The target is UPF0225 protein IDT60_19240, from Micrococcales.

Target sequence: MTKGPSAYSRKRPPRRRDAARTTAEGAPLPENPGTAGNCFCLSGEAYTDCCGRFHSGGADAATAEQLMRSRYSAFVLLDAGYLRKTWHPDTVPADLELDPAMEWRRLDILATHRGGPLDTEGTVEFKAHFRHDAERGVHHETSRFVRENRRWYYVDAVLPA

Starting minibinder sequence: MESEEYKKIKKKVIERLSERTGYVEEDIEEFFNENPKLAEELREKYKDLPEKERAEKILYEIARIFMMLYGPFGNGRILNN

Predicted complex (target, then binder):
């Protein structure tokens, strides 16, 4: 019988290191863009022309990077519905709870491997800068994506070899 | 069961996880140690691989599960303690 990730645990969640030891200098939190400002993902486009297109359901992301940016913005906006919709059904958590105390400050896309408009799989490596309880931190992830039924889905985070 | 090569790779995987996630290495290591059935299942799954490749497959798979459970973009758990 194959167990899902929730079958494995610690008795208590892991502790974070001191923010000073992560050494990331966070950029200032972008202003809430609304309809006139820059998108939370810092693509340089207005939110409504960027991630907002995907959040509203007016378009689907054409690349893994577009999906990654839209999911980052959904974390900023605490949009659990969009996150669940874009999660691969094999890996979507049964109980998705977003932490409103996470203040996401900046997204840096570092690299992509495949994930283009003609691909069916890809990865996006990024750093997401945050503040939590007045401490700064950086989450560095390589996220794996697949396209199924002409839609991109987030699958999981990996440590590349 | 922990050969010297396995221990070396485990230390490296834990250090990389800590660097990427910001979690304390000792707590990550406890996750690896508190799930011996997972390691045992993966040892059986990869029993036909050479020692180094086998250790890498096991340890990177455990790392992926850790990130799904505790990564802020993975399981979505609230981690404010």

Every structure and outcome here is a computed prediction, and none has been checked by experiment.

Round 1. Would F73->W + L79->Y be a step backward for this binder?

Result: Yes, predicted binding worsens greatly. In the starting design, loop residue F73 nestles among target M68, Y72, F75, W104, F126, A128 and H139, while binder L79 only grazes target P13. The variant cannot be placed reliably on the target. Tryptophan may be too bulky for this aromatic pocket, though its effect is not isolated. The starting sequence remains the working design.

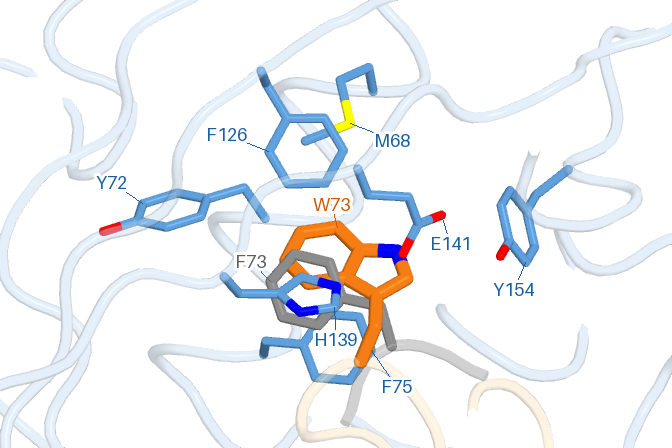
F73->W is shown with the old side chain in gray, the new one in orange and target residues, including Y72, F75, F126 and H139, in blue. Dashes in these pictures mark polar contacts in a single prediction; a bond that most other predictions lack is treated as absent in the text.

Round 2. Does Y70->Q + I78->H reduce predicted binding to the target?

Result: Yes, it reduces it sharply. Binder Y70, in helix 4, rests against target P14, and loop residue I78 against target E97. Aromatic rings pair well with proline, so glutamine may give up a useful surface, but the variant's own contacts are too uncertain to read. Neither substitution is kept.

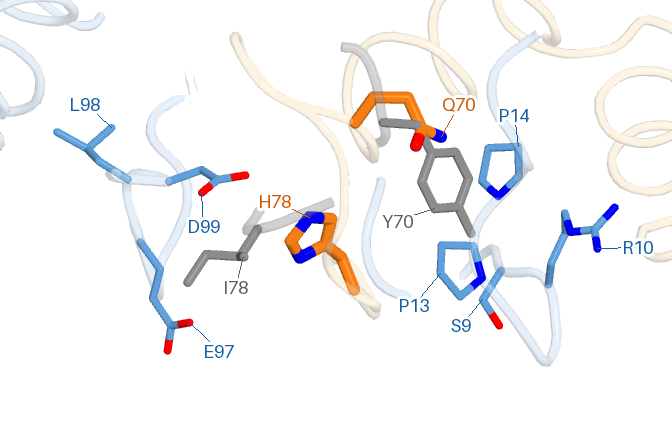
Y70->Q + I78->H is overlaid on the earlier pose near target P13, P14 and E97.

Round 3. Is the Y60->Q + R77->E variant predicted to be the better binder here?

Result: No, it is predicted to be far worse and is dropped. Binder Y60, in helix 4, covers target L159, while loop residue R77 just brushes target E97. No dependable complex emerges afterward. Losing a nonpolar surface, bringing a negative charge near that glutamate, or both could be responsible.

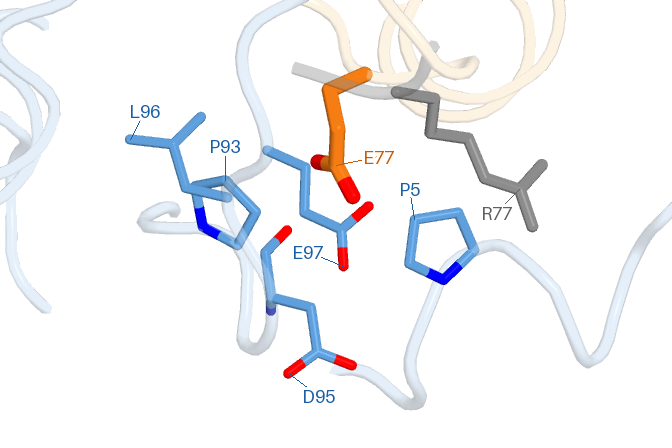
R77->E is shown near target D95, L96 and E97.

Round 4. Would R20->Y + R77->Y set this binder back?

Result: Yes, modelled binding becomes much worse. Binder R20, in helix 1, forms a salt bridge with target E125, hydrogen bonds to T142, and meets H140 through both packing and a backbone hydrogen bond. Tyrosine cannot supply the salt bridge, a plausible reason the variant finds no clear placement, although the change at peripheral binder R77 may contribute. Both arginines stay.

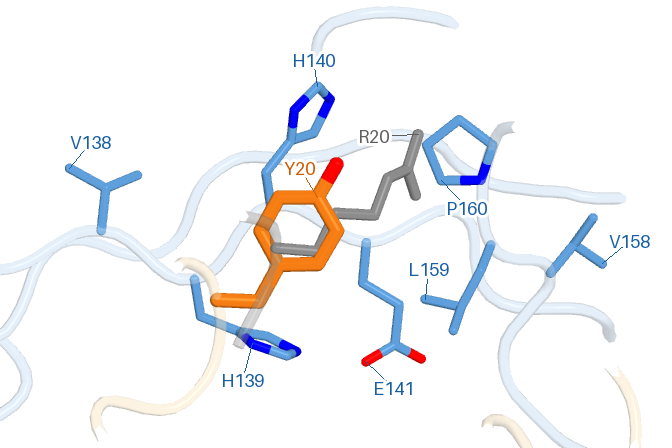
R20->Y is shown beside target H140, E141 and P160.

Round 5. Does Y70->F + R77->E lower the expected binding?

Result: Yes, by a wide margin, so the working design stands. Phenylalanine retains the ring that meets target P14 and loses only a hydroxyl, yet the binding arrangement becomes uncertain. The charge reversal near target E97 is shared with round 3, which makes repulsion a suspect, but neither round tests it alone.

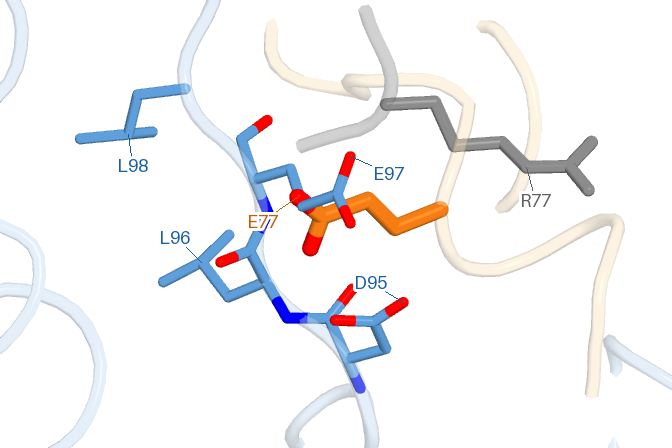
R77->E is overlaid on the earlier pose near target D95, E97 and L98.

Round 6. Is the E19->D + E34->D variant predicted to bind better?

Result: No, it is predicted to bind far worse and is discarded. Binder E19, in helix 1, lightly touches target R17, and binder E34, in helix 2, skims target S9 and K11. These marginal contacts do not explain why the variant lacks a credible pose. Aspartate keeps the charge but favors helices less than glutamate, so the cost may lie in the binder's fold.

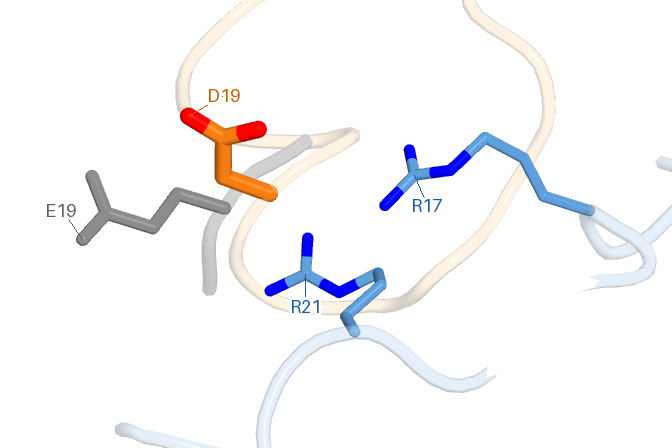
E19->D is shown with target R17 and R21.

Round 7. Would E19->N + L38->E be a step backward?

Result: Yes, computed binding falls steeply, leaving no trustworthy complex. Binder L38, in helix 3, lies against target Y8, and a carboxylate is probably a poor replacement beside that ring. Asparagine also removes a negative charge near target R17 and may weaken helix 1. The working design is unchanged.

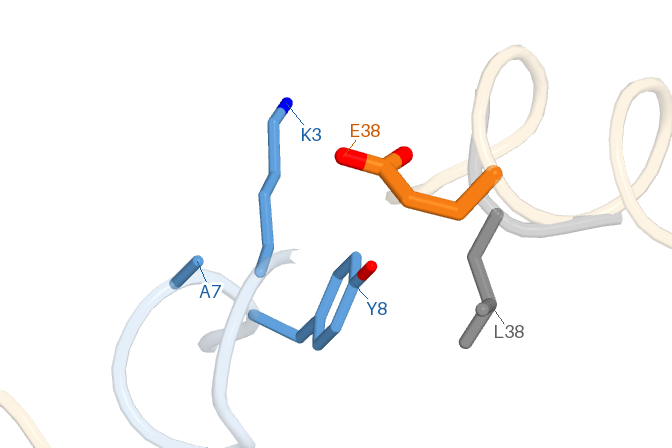
L38->E is overlaid on the earlier pose near target K3, A7 and Y8.

Round 8. Does L38->I + M68->R reduce predicted binding to the target?

Result: No, it increases it greatly, and both substitutions enter the working design. Binder I38 lacks the steady contact that leucine makes with target Y8. In helix 4, binder M68 lies against target P5 and D156, whereas R68 reaches target T91. Elsewhere, binder R20 gains packing with target P160 and binder Y60 with target A161, while binder R64 loses its packing with target D156. A better seating of the target's C-terminal tail may help, but the contacts do not clearly explain so large a gain, and neither substitution can be credited alone.

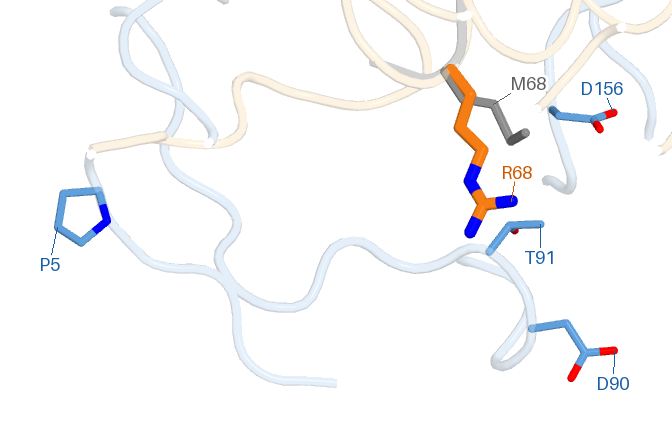
M68->R is shown with target P5, D90, T91 and D156.

Round 9. Is the Y23->F + P72->F variant predicted to be the better binder here?

Result: No, it is predicted to be much worse and is set aside. Both positions are in binder loops: Y23 leans on target P14 and R16, and P72 on target W104 and H139. The variant's position is unresolved. Replacing the rigid proline may disturb the loop that presents binder F73, though the lost tyrosine hydroxyl could also matter.

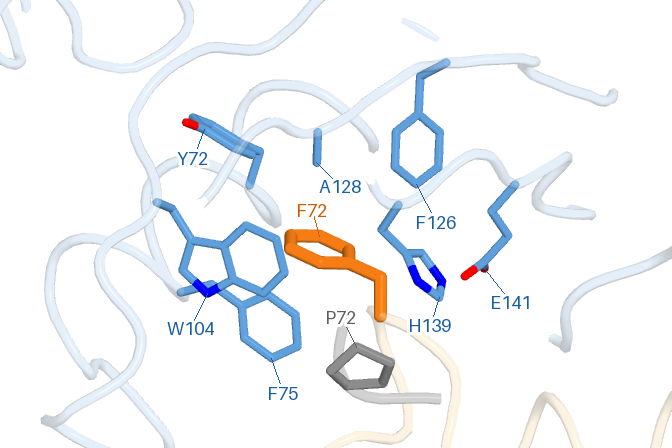
P72->F is shown near target W104, F126 and H139.

Round 10. Would R16->L + Y60->A be a step backward for this binder?

Result: Yes, predicted binding worsens severely. Binder R16, in helix 1, and Y60 both touch target L159; the arginine also hydrogen bonds to the backbone of target P160, and the tyrosine meets target A161. Leucine's side chain cannot form that bond and alanine offers little surface, so a looser hold on the tail may explain the poorly defined complex. Neither is retained.

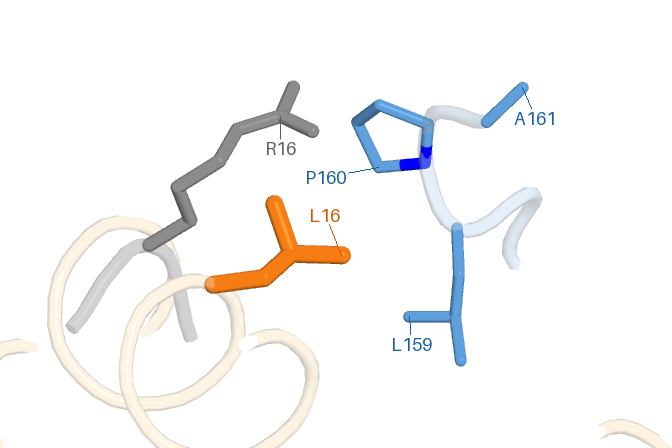
R16->L is shown beside target L159, P160 and A161.

Round 11. Does V24->A + E34->S weaken modelled binding?

Result: Yes, it weakens it greatly, and the pair is rejected. Binder loop residue V24 pairs its backbone with target R15 and packs against target R15 and R17, while binder E34 has no consistent partner. Alanine could keep the backbone bond but offers less packing, and serine may destabilize helix 2. Without a reliable pose, both remain conjectures.

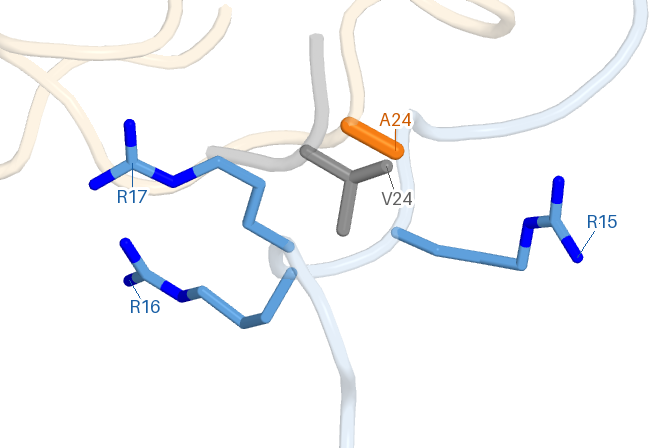
V24->A is shown with target R15, R16 and R17.

Round 12. Is the L17->Y + N80->Q variant expected to be the stronger binder?

Result: No, it is expected to be far weaker. Binder L17, in helix 1, sits against target L159, while loop residue N80 makes no lasting contact in the working design. The variant has no convincing placement, perhaps because the larger, more polar tyrosine crowds a spot suited to leucine. Neither substitution carries forward.

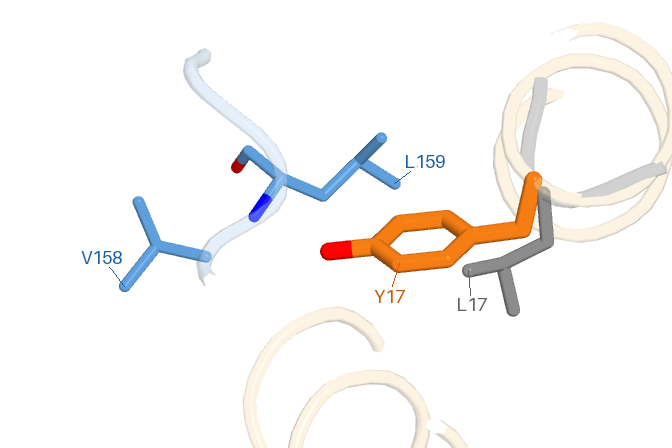
L17->Y is overlaid on the earlier pose beside target V158 and L159.

Round 13. Would R16->Y + E34->Y set the design back?

Result: Yes, computed binding drops sharply, and the working design stays. The new contacts cannot be assigned, but tyrosine may fail to reproduce the hydrogen bond from binder R16 to target P160, consistent with round 10. Still, each replacement of binder E34 so far also accompanies a large loss, so that position cannot be assumed harmless.

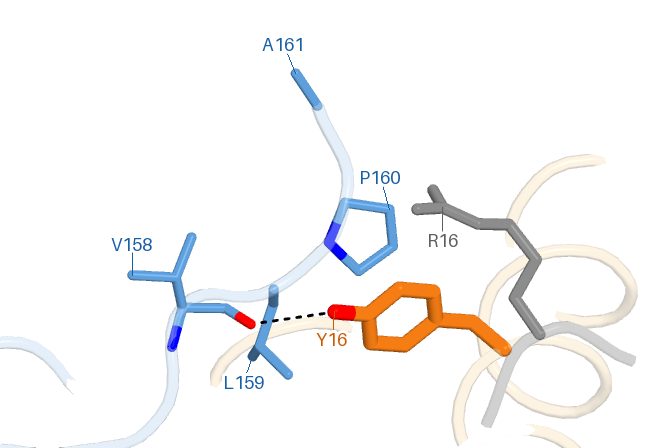
R16->Y is shown near target L159, P160 and A161.

Round 14. Does V24->Q + R68->K reduce predicted binding?

Result: Yes, it reduces it heavily, and the bound arrangement is unclear. Glutamine may fit less well than compact valine against the nonpolar stems of target R15 and R17. Lysine keeps the charge of binder R68 but may not reproduce its contact with target T91. Both substitutions are dropped.

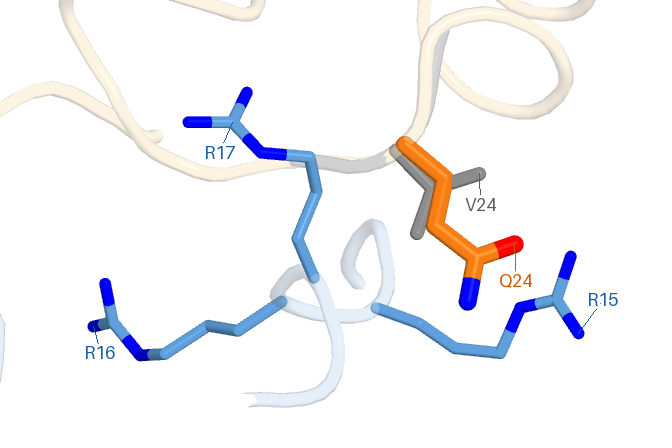
V24->Q is overlaid on the earlier pose with target R15, R16 and R17.

Round 15. Is the R20->H + P72->N variant predicted to be the better binder here?

Result: No, it is predicted to be far worse and is not adopted. Histidine is shorter than arginine and mostly neutral, so it probably loses the salt bridge to target E125, as tyrosine would. Asparagine removes the proline ring that meets target W104 and H139. Either could account for the lack of a settled pose.

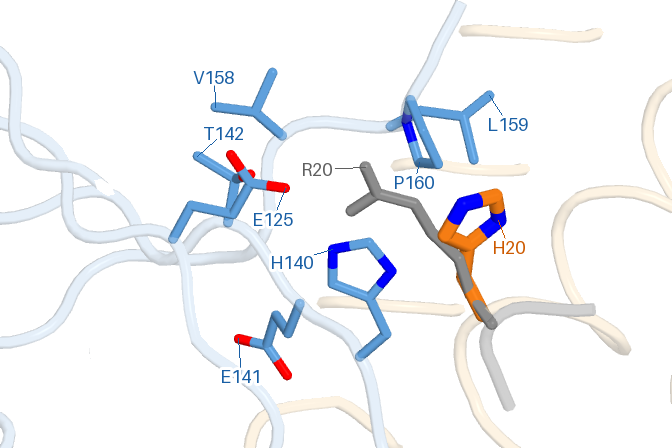
R20->H is shown with target E125, H140, T142 and P160.

Round 16. Would R68->Q + L79->F be a step backward for this binder?

Result: No, it is a predicted step forward, and both substitutions join the working design. Binder Q68 trades arginine's contact with target T91 for P5 and D156, the partners of the original methionine. Loop residue F79 settles against target P13, where leucine has no steady contact. Binder N35, R64 and M67 gain packing with target S9, D156 and E141, respectively, while M67 leaves target V158 and L159. An aromatic ring against proline and a polar amide beside aspartate are both plausible benefits, but their contributions cannot be separated.

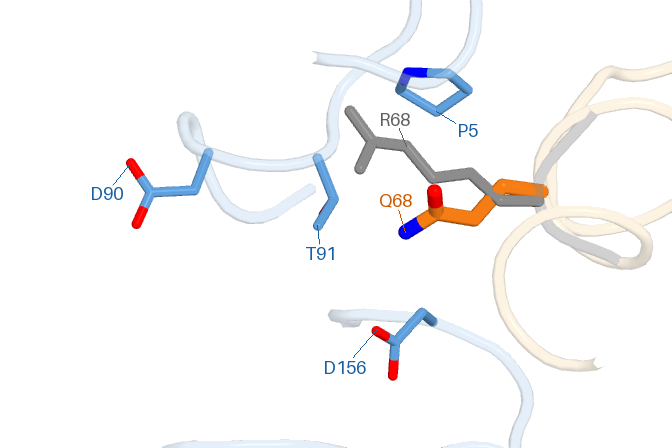
R68->Q is shown with target P5, D90, T91 and D156.

Round 17. Does Y23->D + Y60->N reduce modelled binding to the target?

Result: Yes, it reduces it drastically, and neither substitution is kept. Binder Y23 contacts target P14 and R16, and binder Y60 contacts target L159 and A161. With small polar residues replacing both rings, no firm pose emerges. Any attraction between aspartate and the nearby target arginines apparently cannot offset the lost packing.

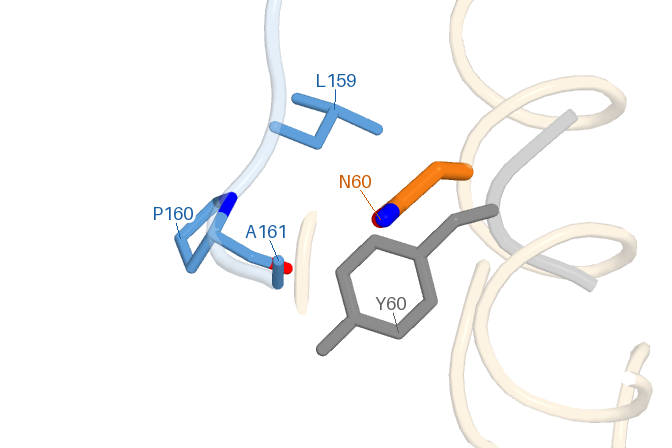
Y60->N is shown beside target L159, P160 and A161.

The best design comes from round 16. It carries L38->I + M68->Q + L79->F relative to the start, is predicted to bind far better, and has a confidently modelled interface.

Final sequence: MESEEYKKIKKKVIERLSERTGYVEEDIEEFFNENPKIAEELREKYKDLPEKERAEKILYEIARIFMQLYGPFGNGRIFNN

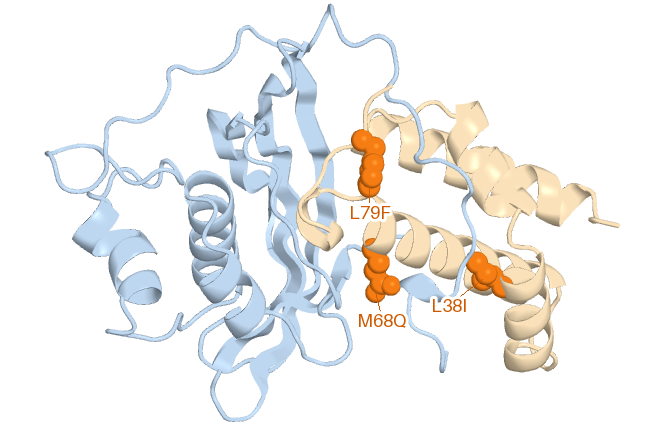
The whole final complex is shown with the target in pale blue, the binder in pale orange and the side chains that differ from the start as orange spheres.

The predictions favor a binder that fills the target's aromatic pocket while holding its N-terminal stretch and C-terminal tail. At the pocket, binder F73 meets target Y72, F75, W104 and F126, with rigid binder P72 alongside. At the tail, binder R16, L17 and Y60 supply a hydrogen bond donor, an aliphatic side chain and a ring around target L159. Nearby, binder R20 provides a long, positive partner for target E125.

Along the N-terminal stretch, they favor aromatic rings against prolines, with binder Y23, F66 and Y70 on target P14 and binder F79 on target P13. Acidic binder D27 and E30 pair with target R12, and compact binder V24 lies along target R15. Binder I38 offers a nonpolar surface that touches target Y8 in the final complex. Binder position 68 seems more adaptable, since arginine and glutamine each appear in an improved design.

The predictions argue against enlarging binder L17 or F73, replacing R16, R20, V24 or P72, giving up the interface tyrosines, or placing glutamate at 38 or 77. Even conservative changes at the edge of the interface can be costly. Because every substitution is tried with a partner, these preferences remain inferences from pairs.